# Fitting a helical minibinder to a small auxin up regulated protein

The site studied here, on a small auxin up regulated protein from Liquidambar formosana, poses a problem of mixed chemistry. Methionine, leucine, valine and tryptophan side chains lie among serines, amides and backbone groups. A binder must cover the nonpolar surface without leaving its polar neighbors short of hydrogen bonds.

The target sequence is: MTKKAGIHEKLAPSGFIPIYVGEESRRYVVPVACLSCTMFQALLNQFREEIQASTAGPIKLPCSPQMLEWVLKSCQG

The starting design, a 70-residue minibinder, is: NARLRALKSKLKKVKNQFKIFKKDRRELVEEEGSENTRTARQMKRYLKVLERIIKELEEEIKELEKELQN

Computed backbone of the complex, before any changes:
């Protein structure tokens, strides 16, 4: 069964955004407030050329899921 | 001065996270046996971004302290 395209189109709850990581596009649902977190902003900055090349669609990061999980853990208030 | 305190608090948090992430990268490299895995390289690049942010915060704090002393 191929689920990759269907996974990308699932909606996130209000106040959250989907982020997809890695070659398998593993889906994470992240609070919008994390976009203001310095540690998360640094992750986005690392890949900003890849993100800036995208004109539409969900945020996709070429980092491993491990790296995203670690960064999100550091964004706790 | 509230702005100065906010900048110093942000700097302290980023420096602490930098130290933790650097340690986590060392442990990952030991477990995987290589500094050249995709994750290890991405973590190294991320550390360089944090280092730049730290330097920018230090400069901003220095400038604000200079303004407040005059």
């Amino acid at each position: 069964m191929t689920k990759k395209a269907g996974i990308h189109e699932k909606l996130a709850p209000s106040g959250f955004i989907p982020i997809y990581v890695g070659e398998e596009s593993r889906r994470y649902v992240v609070p919008v407030a994390c976009l203001s977190c310095t540690m998360f902003q640094a992750l986005l900055n690392q890949f900003r050329e890849e993100i800036q090349a995208s004109t539409a669609g969900p945020i996709k990061l070429p980092c491993s899921p491990q790296m995203l999980e670690w960064v999100l853990k550091s964004c706790q208030g | 001065n509230a702005r100065l305190r906010a900048l110093k608090s942000k700097l302290k948090k980023v420096k602490n996270q930098f130290k933790i992430f650097k340690k986590d990268r060392r442990e990952l490299v030991e477990e995987e046996g290589s500094e050249n895995t995709r994750t290890a390289r991405q973590m190294k690049r991320y550390l360089k971004v944090l280092e730049r942010i730290i330097k920018e915060l230090e400069e901003e704090i220095k400038e604000l302290e200079k303004e407040l002393q005059n």

All structures and outcomes are computed rather than measured, with each change judged by how a model rates the predicted interface.

The binder meets the site with two helices. On the first, Gln17 and Phe21 lie against the target's Met39, Ser74 and Trp70. On the second, Tyr46 sits among the target's nonpolar side chains, while Gln42 reaches the loop from Pro62 to Ser64. Every edit is to the binder and is made on the best design so far.

## 1. Ile20 to Asn, Phe21 to Met, Thr39 to His

Ile20 has no stable target contact, Phe21 rests on the target's Trp70, and Thr39 hydrogen bonds to the target's Ser64. Predicted affinity is essentially unchanged, so the starting design stays. Met21 lies against the target's Met67 and Trp70, while Asn20 grazes Trp70 and His39 grazes Ser64 and Gln66. Methionine may substitute adequately for the ring, though gains and losses could also cancel.

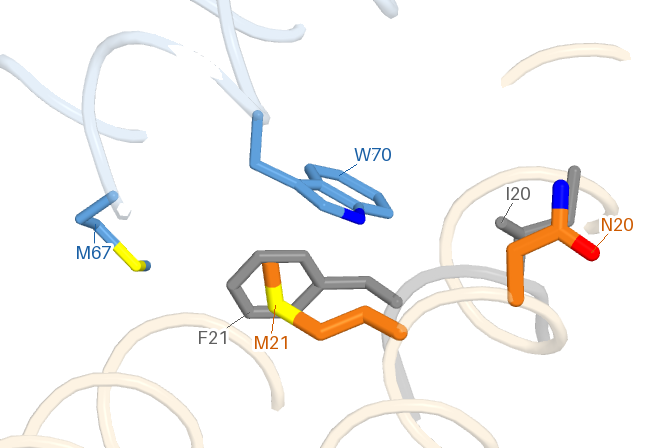
Phe21 to Met and Ile20 to Asn near the target's Met67 and Trp70, with old side chains gray, new ones orange and target residues blue. The close-ups each come from a single predicted structure, whose polar contacts are dashed; a bond that most other predictions lack is treated as absent in the text.

## 2. Gln17 to Lys, Asp24 to Glu

Gln17 lies against the target's Met39 and Ser74, and Asp24 just reaches its Trp70. The edited design is more likely to bind, by the model, and becomes the best design so far. Lys17 keeps the packing and adds a hydrogen bond to the backbone of the target's Gly77, while Glu24 still only brushes Trp70. Lysine's longer reach is a plausible cause, although the edits are not separated.

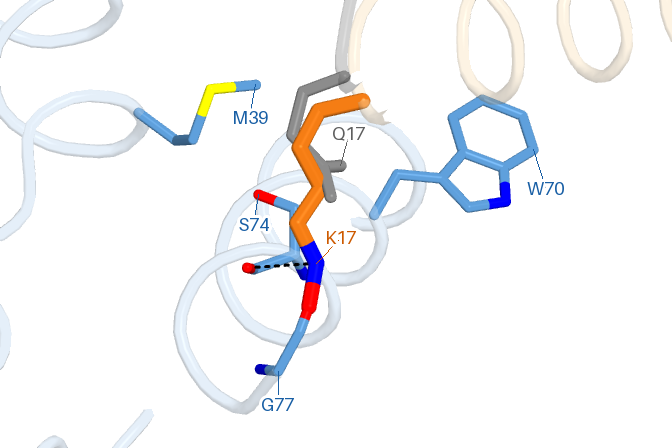
Gln17 to Lys, with the target's Met39, Trp70, Ser74 and Gly77.

## 3. Lys17 to Gln, Val49 to Tyr

Lys17 holds the bond to the target's Gly77, and Val49, on the second helix, rests on its Ala42. Predicted affinity decreases sharply, and both edits are discarded. Tyr49 gains a hydrogen bond to the target's Asn45, but Gln17 lacks the Gly77 bond and the binder's Arg38 loses its bond to the target's Pro62 backbone. The bulky ring may displace the helix, compounding the loss of lysine.

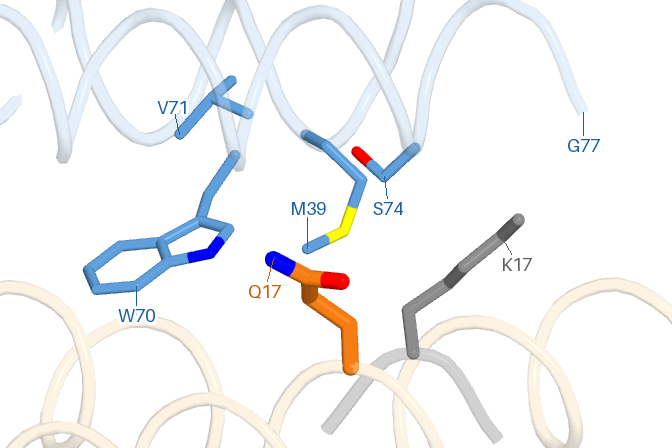
Lys17 to Gln, with the target's Met39, Ser74 and Gly77.

## 4. Arg45 to Thr, Tyr46 to Leu

Arg45 leans on the target's Gln46. Tyr46 fits among the target's Met39, Ala42, Leu43, Met67 and Val71 and hydrogen bonds to the Met39 backbone. By the model, this design is far less likely to bind, and it is dropped. It has no reliable placement from which to read contacts. Leucine probably underfills the tyrosine's space, and threonine also suits a helix less well than arginine.

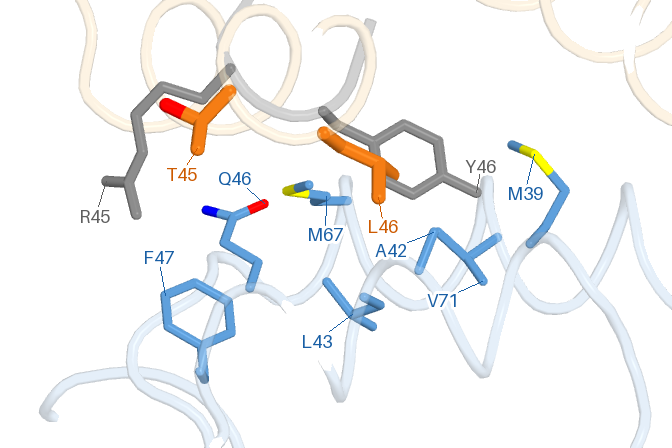
Tyr46 to Leu and Arg45 to Thr, with the target's Met39, Ala42, Leu43, Gln46, Met67 and Val71.

## 5. Arg38 to Gln, Tyr46 to Lys

Arg38 forms a salt bridge with the target's Glu23 and bonds to its Pro62 backbone, while Tyr46 occupies the nonpolar patch. A large decrease in predicted affinity rules out the pair. The model cannot position the binder with confidence. Lysine would bring a charge into nonpolar surroundings, and glutamine cannot preserve the salt bridge.

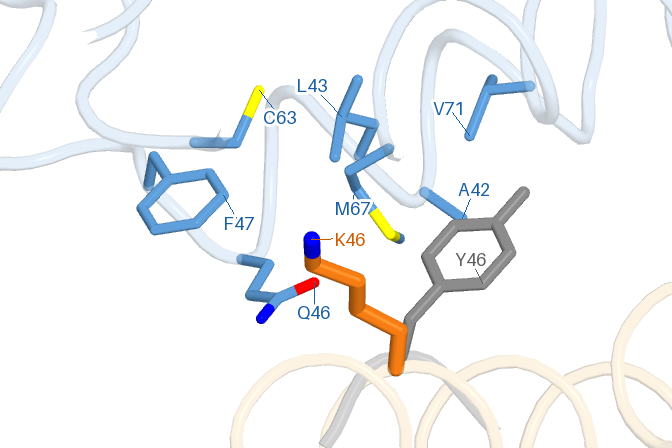
Tyr46 to Lys, overlaid on the earlier pose, with the target's Ala42, Leu43, Met67 and Val71.

## 6. Thr39 to Asn, Arg52 to Ser, Ile53 to Arg

Thr39 bonds to the target's Ser64, Arg52 skims its Asn45, and Ile53 skims its Thr38 and Ala42. Predicted affinity decreases, so the edits are not kept. Asn39 bonds to both Ser64 and Gln66 of the target, but Ser52 and Arg53 make no lasting contact. The binder's Lys10 also loses its packing on the target's Thr38. An extra polar bond apparently does not offset a loosening of the interface's far end.

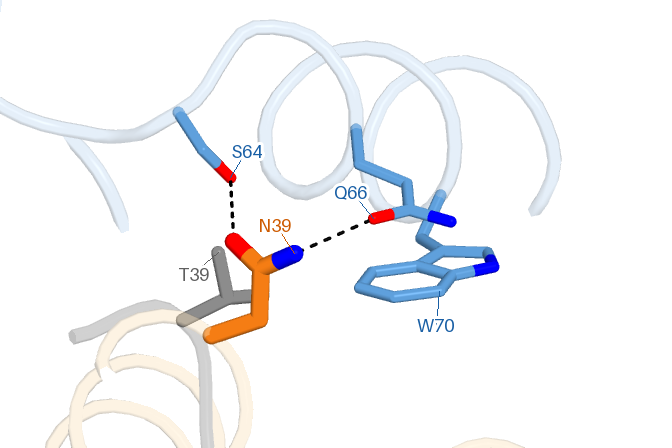
Thr39 to Asn, with the target's Ser64, Gln66 and Trp70.

## 7. Lys17 to Asn, Phe21 to Gly

Lys17 reaches the target's Gly77, and Phe21, in the best design so far, covers its Met39, Trp70, Val71 and Ser74. The result is less likely to bind, by the model, and is set aside. Asn17 bonds to the target's Ser74 instead of Gly77, and Gly21 scarcely meets Trp70. Glycine probably leaves a gap and makes the helix more flexible.

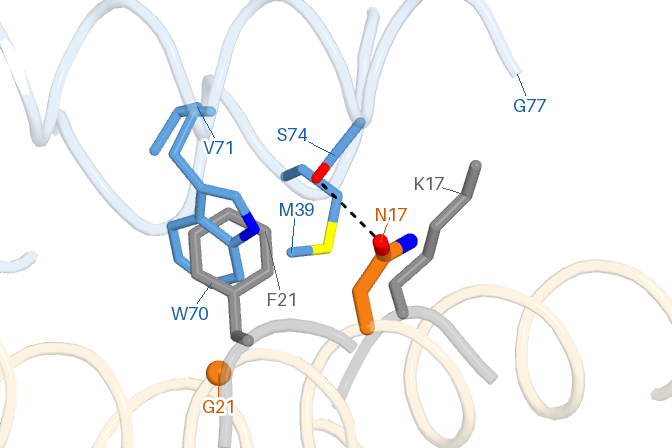
Lys17 to Asn and Phe21 to Gly, with the target's Met39, Trp70, Ser74 and Gly77.

## 8. Gln42 to Lys, Leu50 to Asp

Gln42 lies against the target's Phe47 and Cys63 and bonds to the backbone of Pro62 and Ser64. Leu50 rests on the target's Met39. Predicted affinity decreases steeply, and neither edit survives. No dependable pose emerges. Lysine cannot accept a hydrogen bond from the loop, and aspartate would press a charge against methionine, so either could be responsible.

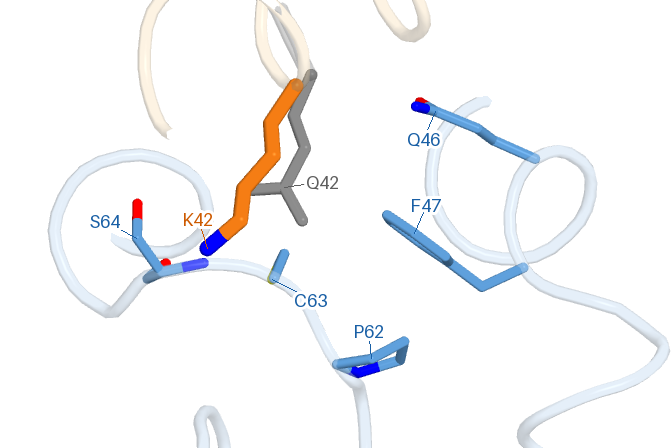
Gln42 to Lys, overlaid on the earlier pose, with the target's Phe47, Pro62, Cys63 and Ser64.

## 9. Phe21 to Leu, Glu24 to Val, Leu28 to Trp

All three residues face the target's Trp70 from the first helix, with Phe21 and Leu28 lying against it and Glu24 touching lightly. The model finds this design much less likely to bind, and it is abandoned. Its placement is uncertain, so contacts offer no explanation. A tryptophan at position 28 may crowd the target's own.

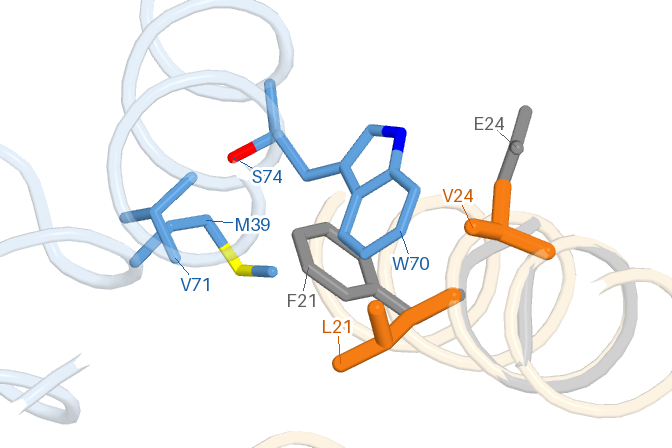
Phe21 to Leu and Glu24 to Val, overlaid on the earlier pose, with the target's Met39, Trp70, Val71 and Ser74.

## 10. Lys17 to Glu, Phe21 to Pro

Lys17 and Phe21 together cover the target's Met39 and Ser74, with the lysine bonded to Gly77. Predicted affinity decreases greatly, leaving the best design so far in place. The model settles on no clear arrangement. Proline probably disrupts the first helix, and glutamate cannot donate a hydrogen bond as lysine does.

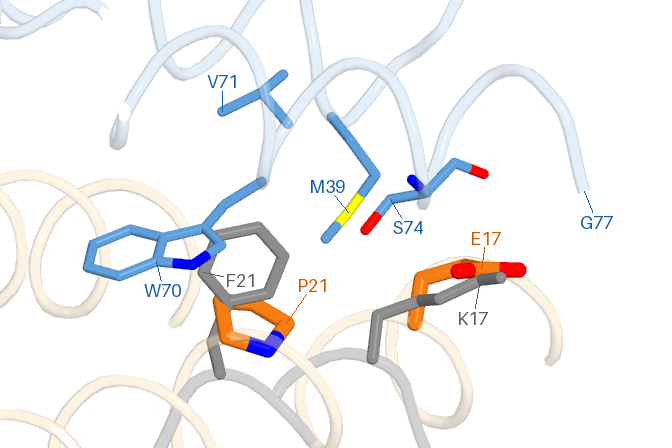
Lys17 to Glu and Phe21 to Pro, with the target's Met39, Trp70, Ser74 and Gly77.

## 11. Arg45 to Val, Tyr46 to Phe, Val49 to Glu

Arg45 touches the target's Gln46, Tyr46 bonds to its Met39 backbone, and Val49 sits on its Ala42. This design is less likely to bind, by the model, and is not retained. Val45 and Phe46 preserve the packing, and Glu49 adds a bond to the target's Asn45. However, the bond to Met39 disappears, as does that from the binder's Arg38 to the target's Pro62. Since a pose persists here but not in the leucine or lysine designs, the ring may secure the fit, with the hydroxyl adding to it.

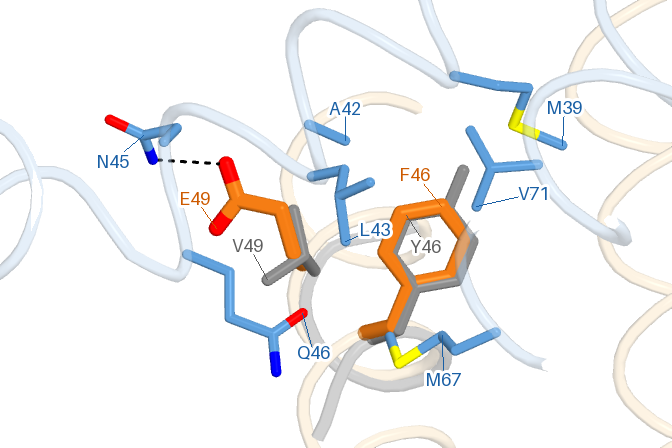
Tyr46 to Phe and Val49 to Glu, with the target's Met39, Ala42, Leu43, Asn45, Met67 and Val71.

## 12. Gln42 to Met, Arg45 to Thr

Gln42 bonds to the backbone of the target's loop, and Arg45 rests on the target's Gln46. The pair brings a large decrease in predicted affinity and is discarded. No trustworthy pose is found. Methionine resembles glutamine in size but lacks its amide, suggesting that the loop needs a polar partner. Thr45, also present in design 4, may share the blame.

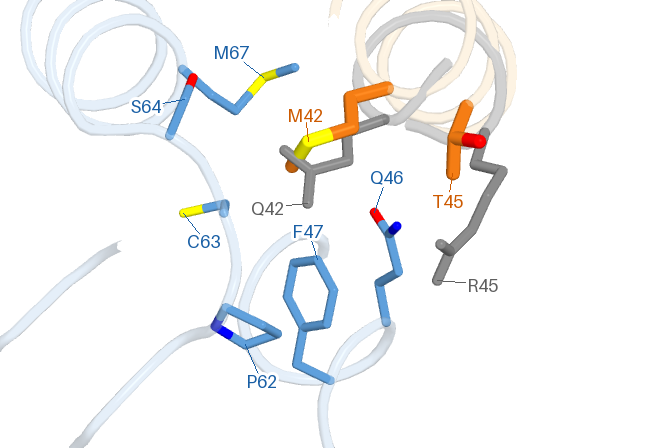
Gln42 to Met and Arg45 to Thr, with the target's Gln46, Phe47, Pro62, Cys63 and Ser64.

## 13. Phe21 to Asn, Gln42 to Glu

Phe21 spreads over the target's Met39, Trp70, Val71 and Ser74, while Gln42 contacts its Phe47 and the loop from Pro62 to Ser64. By the model, the new design is far more likely to bind, and it becomes the best design so far. Asn21 stays against the target's Trp70 and hydrogen bonds to Ser74. Glu42 bonds to both the backbone and side chain of the target's Ser64 and lies against Met67.

The binder's Glu24 now bonds to the target's Trp70 and forms a salt bridge with Lys73. A carboxylate suits the serine's hydrogen bond donors, and the smaller asparagine may let the first helix settle differently, but neither edit can be credited alone.

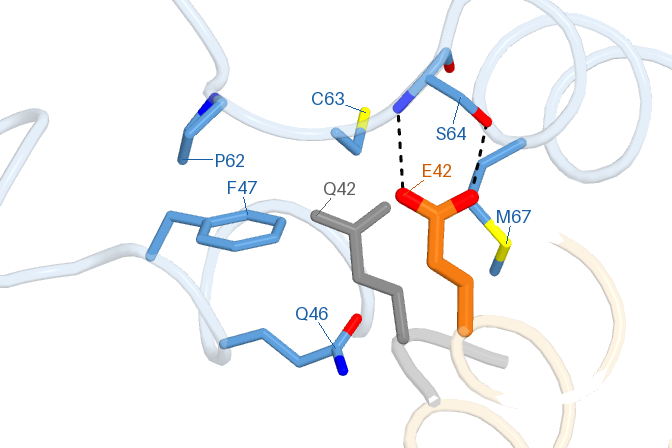
Gln42 to Glu, with the target's Phe47, Pro62, Cys63, Ser64 and Met67.

## 14. Lys17 to Val, Met43 to Phe

Lys17 now lies on the target's Met39 and bonds to its Ser74 backbone, while Met43 rests on its Trp70. Predicted affinity decreases markedly, and the edits are dropped. The binder has no well-defined position. Valine lacks lysine's reach and polar tip, and a rigid phenyl ring may fit poorly beside the tryptophan.

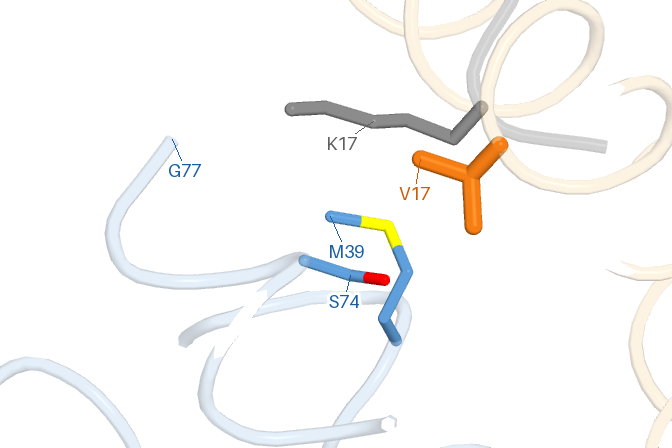
Lys17 to Val, with the target's Met39, Ser74 and Gly77.

## 15. Val14 to Ala, Met43 to Gln, Leu50 to Val

These residues lie against the target's Thr38, Trp70 and Met39, respectively. Predicted affinity increases, and all three edits enter the best design so far. Each replacement keeps its partner. The binder's Leu47 gains packing on the target's Trp70 and Arg52 bonds to the target's Asn45, although Lys17 and Arg38 lose their bonds to the target backbone. Smaller side chains may allow a closer approach, but the contacts do not clearly explain the gain.

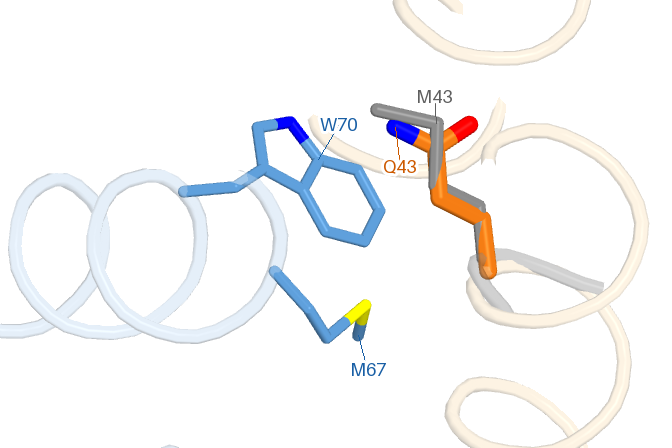
Met43 to Gln, with the target's Met67 and Trp70.

## 16. Lys17 to Glu, Glu42 to Arg

Lys17 lies across the target's Met39 and Ser74, and Glu42 bonds to its Ser64. With both charges reversed, the design is much less likely to bind, by the model, and is not kept. The predicted pose is unreliable. Arginine cannot accept the serine's hydrogen bonds, and Glu17 may be repelled by the carboxylate ending the target chain.

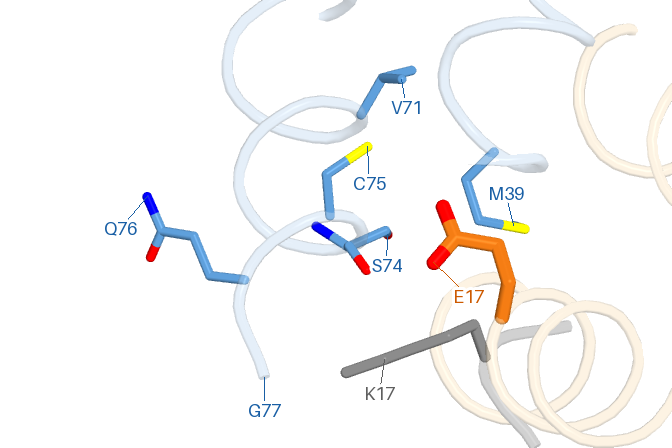
Lys17 to Glu, overlaid on the earlier pose, with the target's Met39, Ser74, Gln76 and Gly77.

## 17. Lys10 to Leu, Leu47 to Phe

Lys10 grazes the target's Thr38 and Gln41, and Leu47 rests on its Trp70. There is a large decrease in predicted affinity, so both edits are discarded. The binder shifts, leaving Leu10 brushing the target's Leu43 and Phe47 without a stable contact. The salt bridge from the binder's Glu24 to the target's Lys73 is lost. The larger ring may not fit beside the tryptophan, though a newly nonpolar position 10 could also favor the shift.

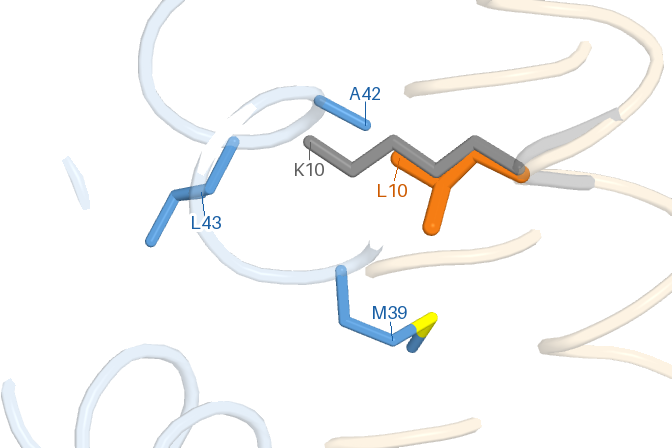
Lys10 to Leu, with the old binder overlaid on the new pose, near the target's Met39, Ala42 and Leu43.

## What the target favors

Design 15 is the best overall, with a confidently modelled interface and a predicted affinity far above that of the start. It carries Ala14, Lys17, Asn21, Glu24, Glu42, Gln43 and Val50.

Its sequence is: NARLRALKSKLKKAKNKFKINKKERRELVEEEGSENTRTAREQKRYLKVVERIIKELEEEIKELEKELQN

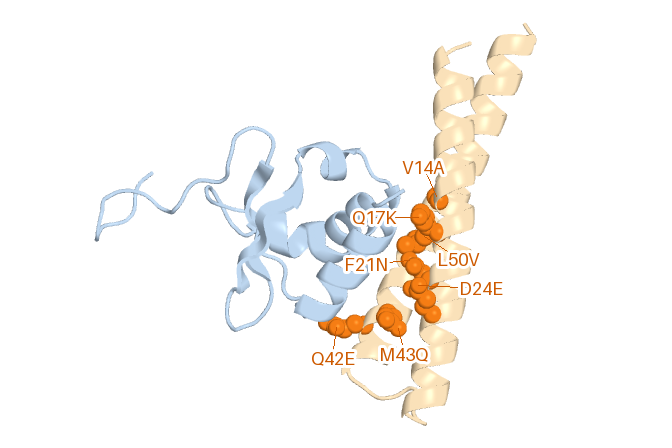
The final complex, with the target pale blue, the binder pale orange and side chains that differ from the start shown as orange spheres.

Because edits come in groups, preferences at single positions remain inferences. The predictions favor a tyrosine at binder position 46, filling the patch formed by the target's Met39, Ala42, Leu43, Met67, Trp70 and Val71 and bonding to the Met39 backbone. Around it they favor a hydrogen bond acceptor at 42, best seen with glutamate, for the target's Ser64. On the first helix they favor a long lysine at 17 across the target's Met39 and Ser74, a small amide at 21 for Ser74, and glutamate at 24 for Trp70 and Lys73.

Modest side chains complete the fit, with the binder's Gln43 and Leu47 on the target's Trp70, Ala14 on Thr38, Val49 on Ala42 and Val50 on Met39. The predictions disfavor designs that remove the ring at binder position 46, put a positive charge at 42, replace Lys17, place glycine or proline at 21, or add aromatic bulk at 28, 43, 47 or 49.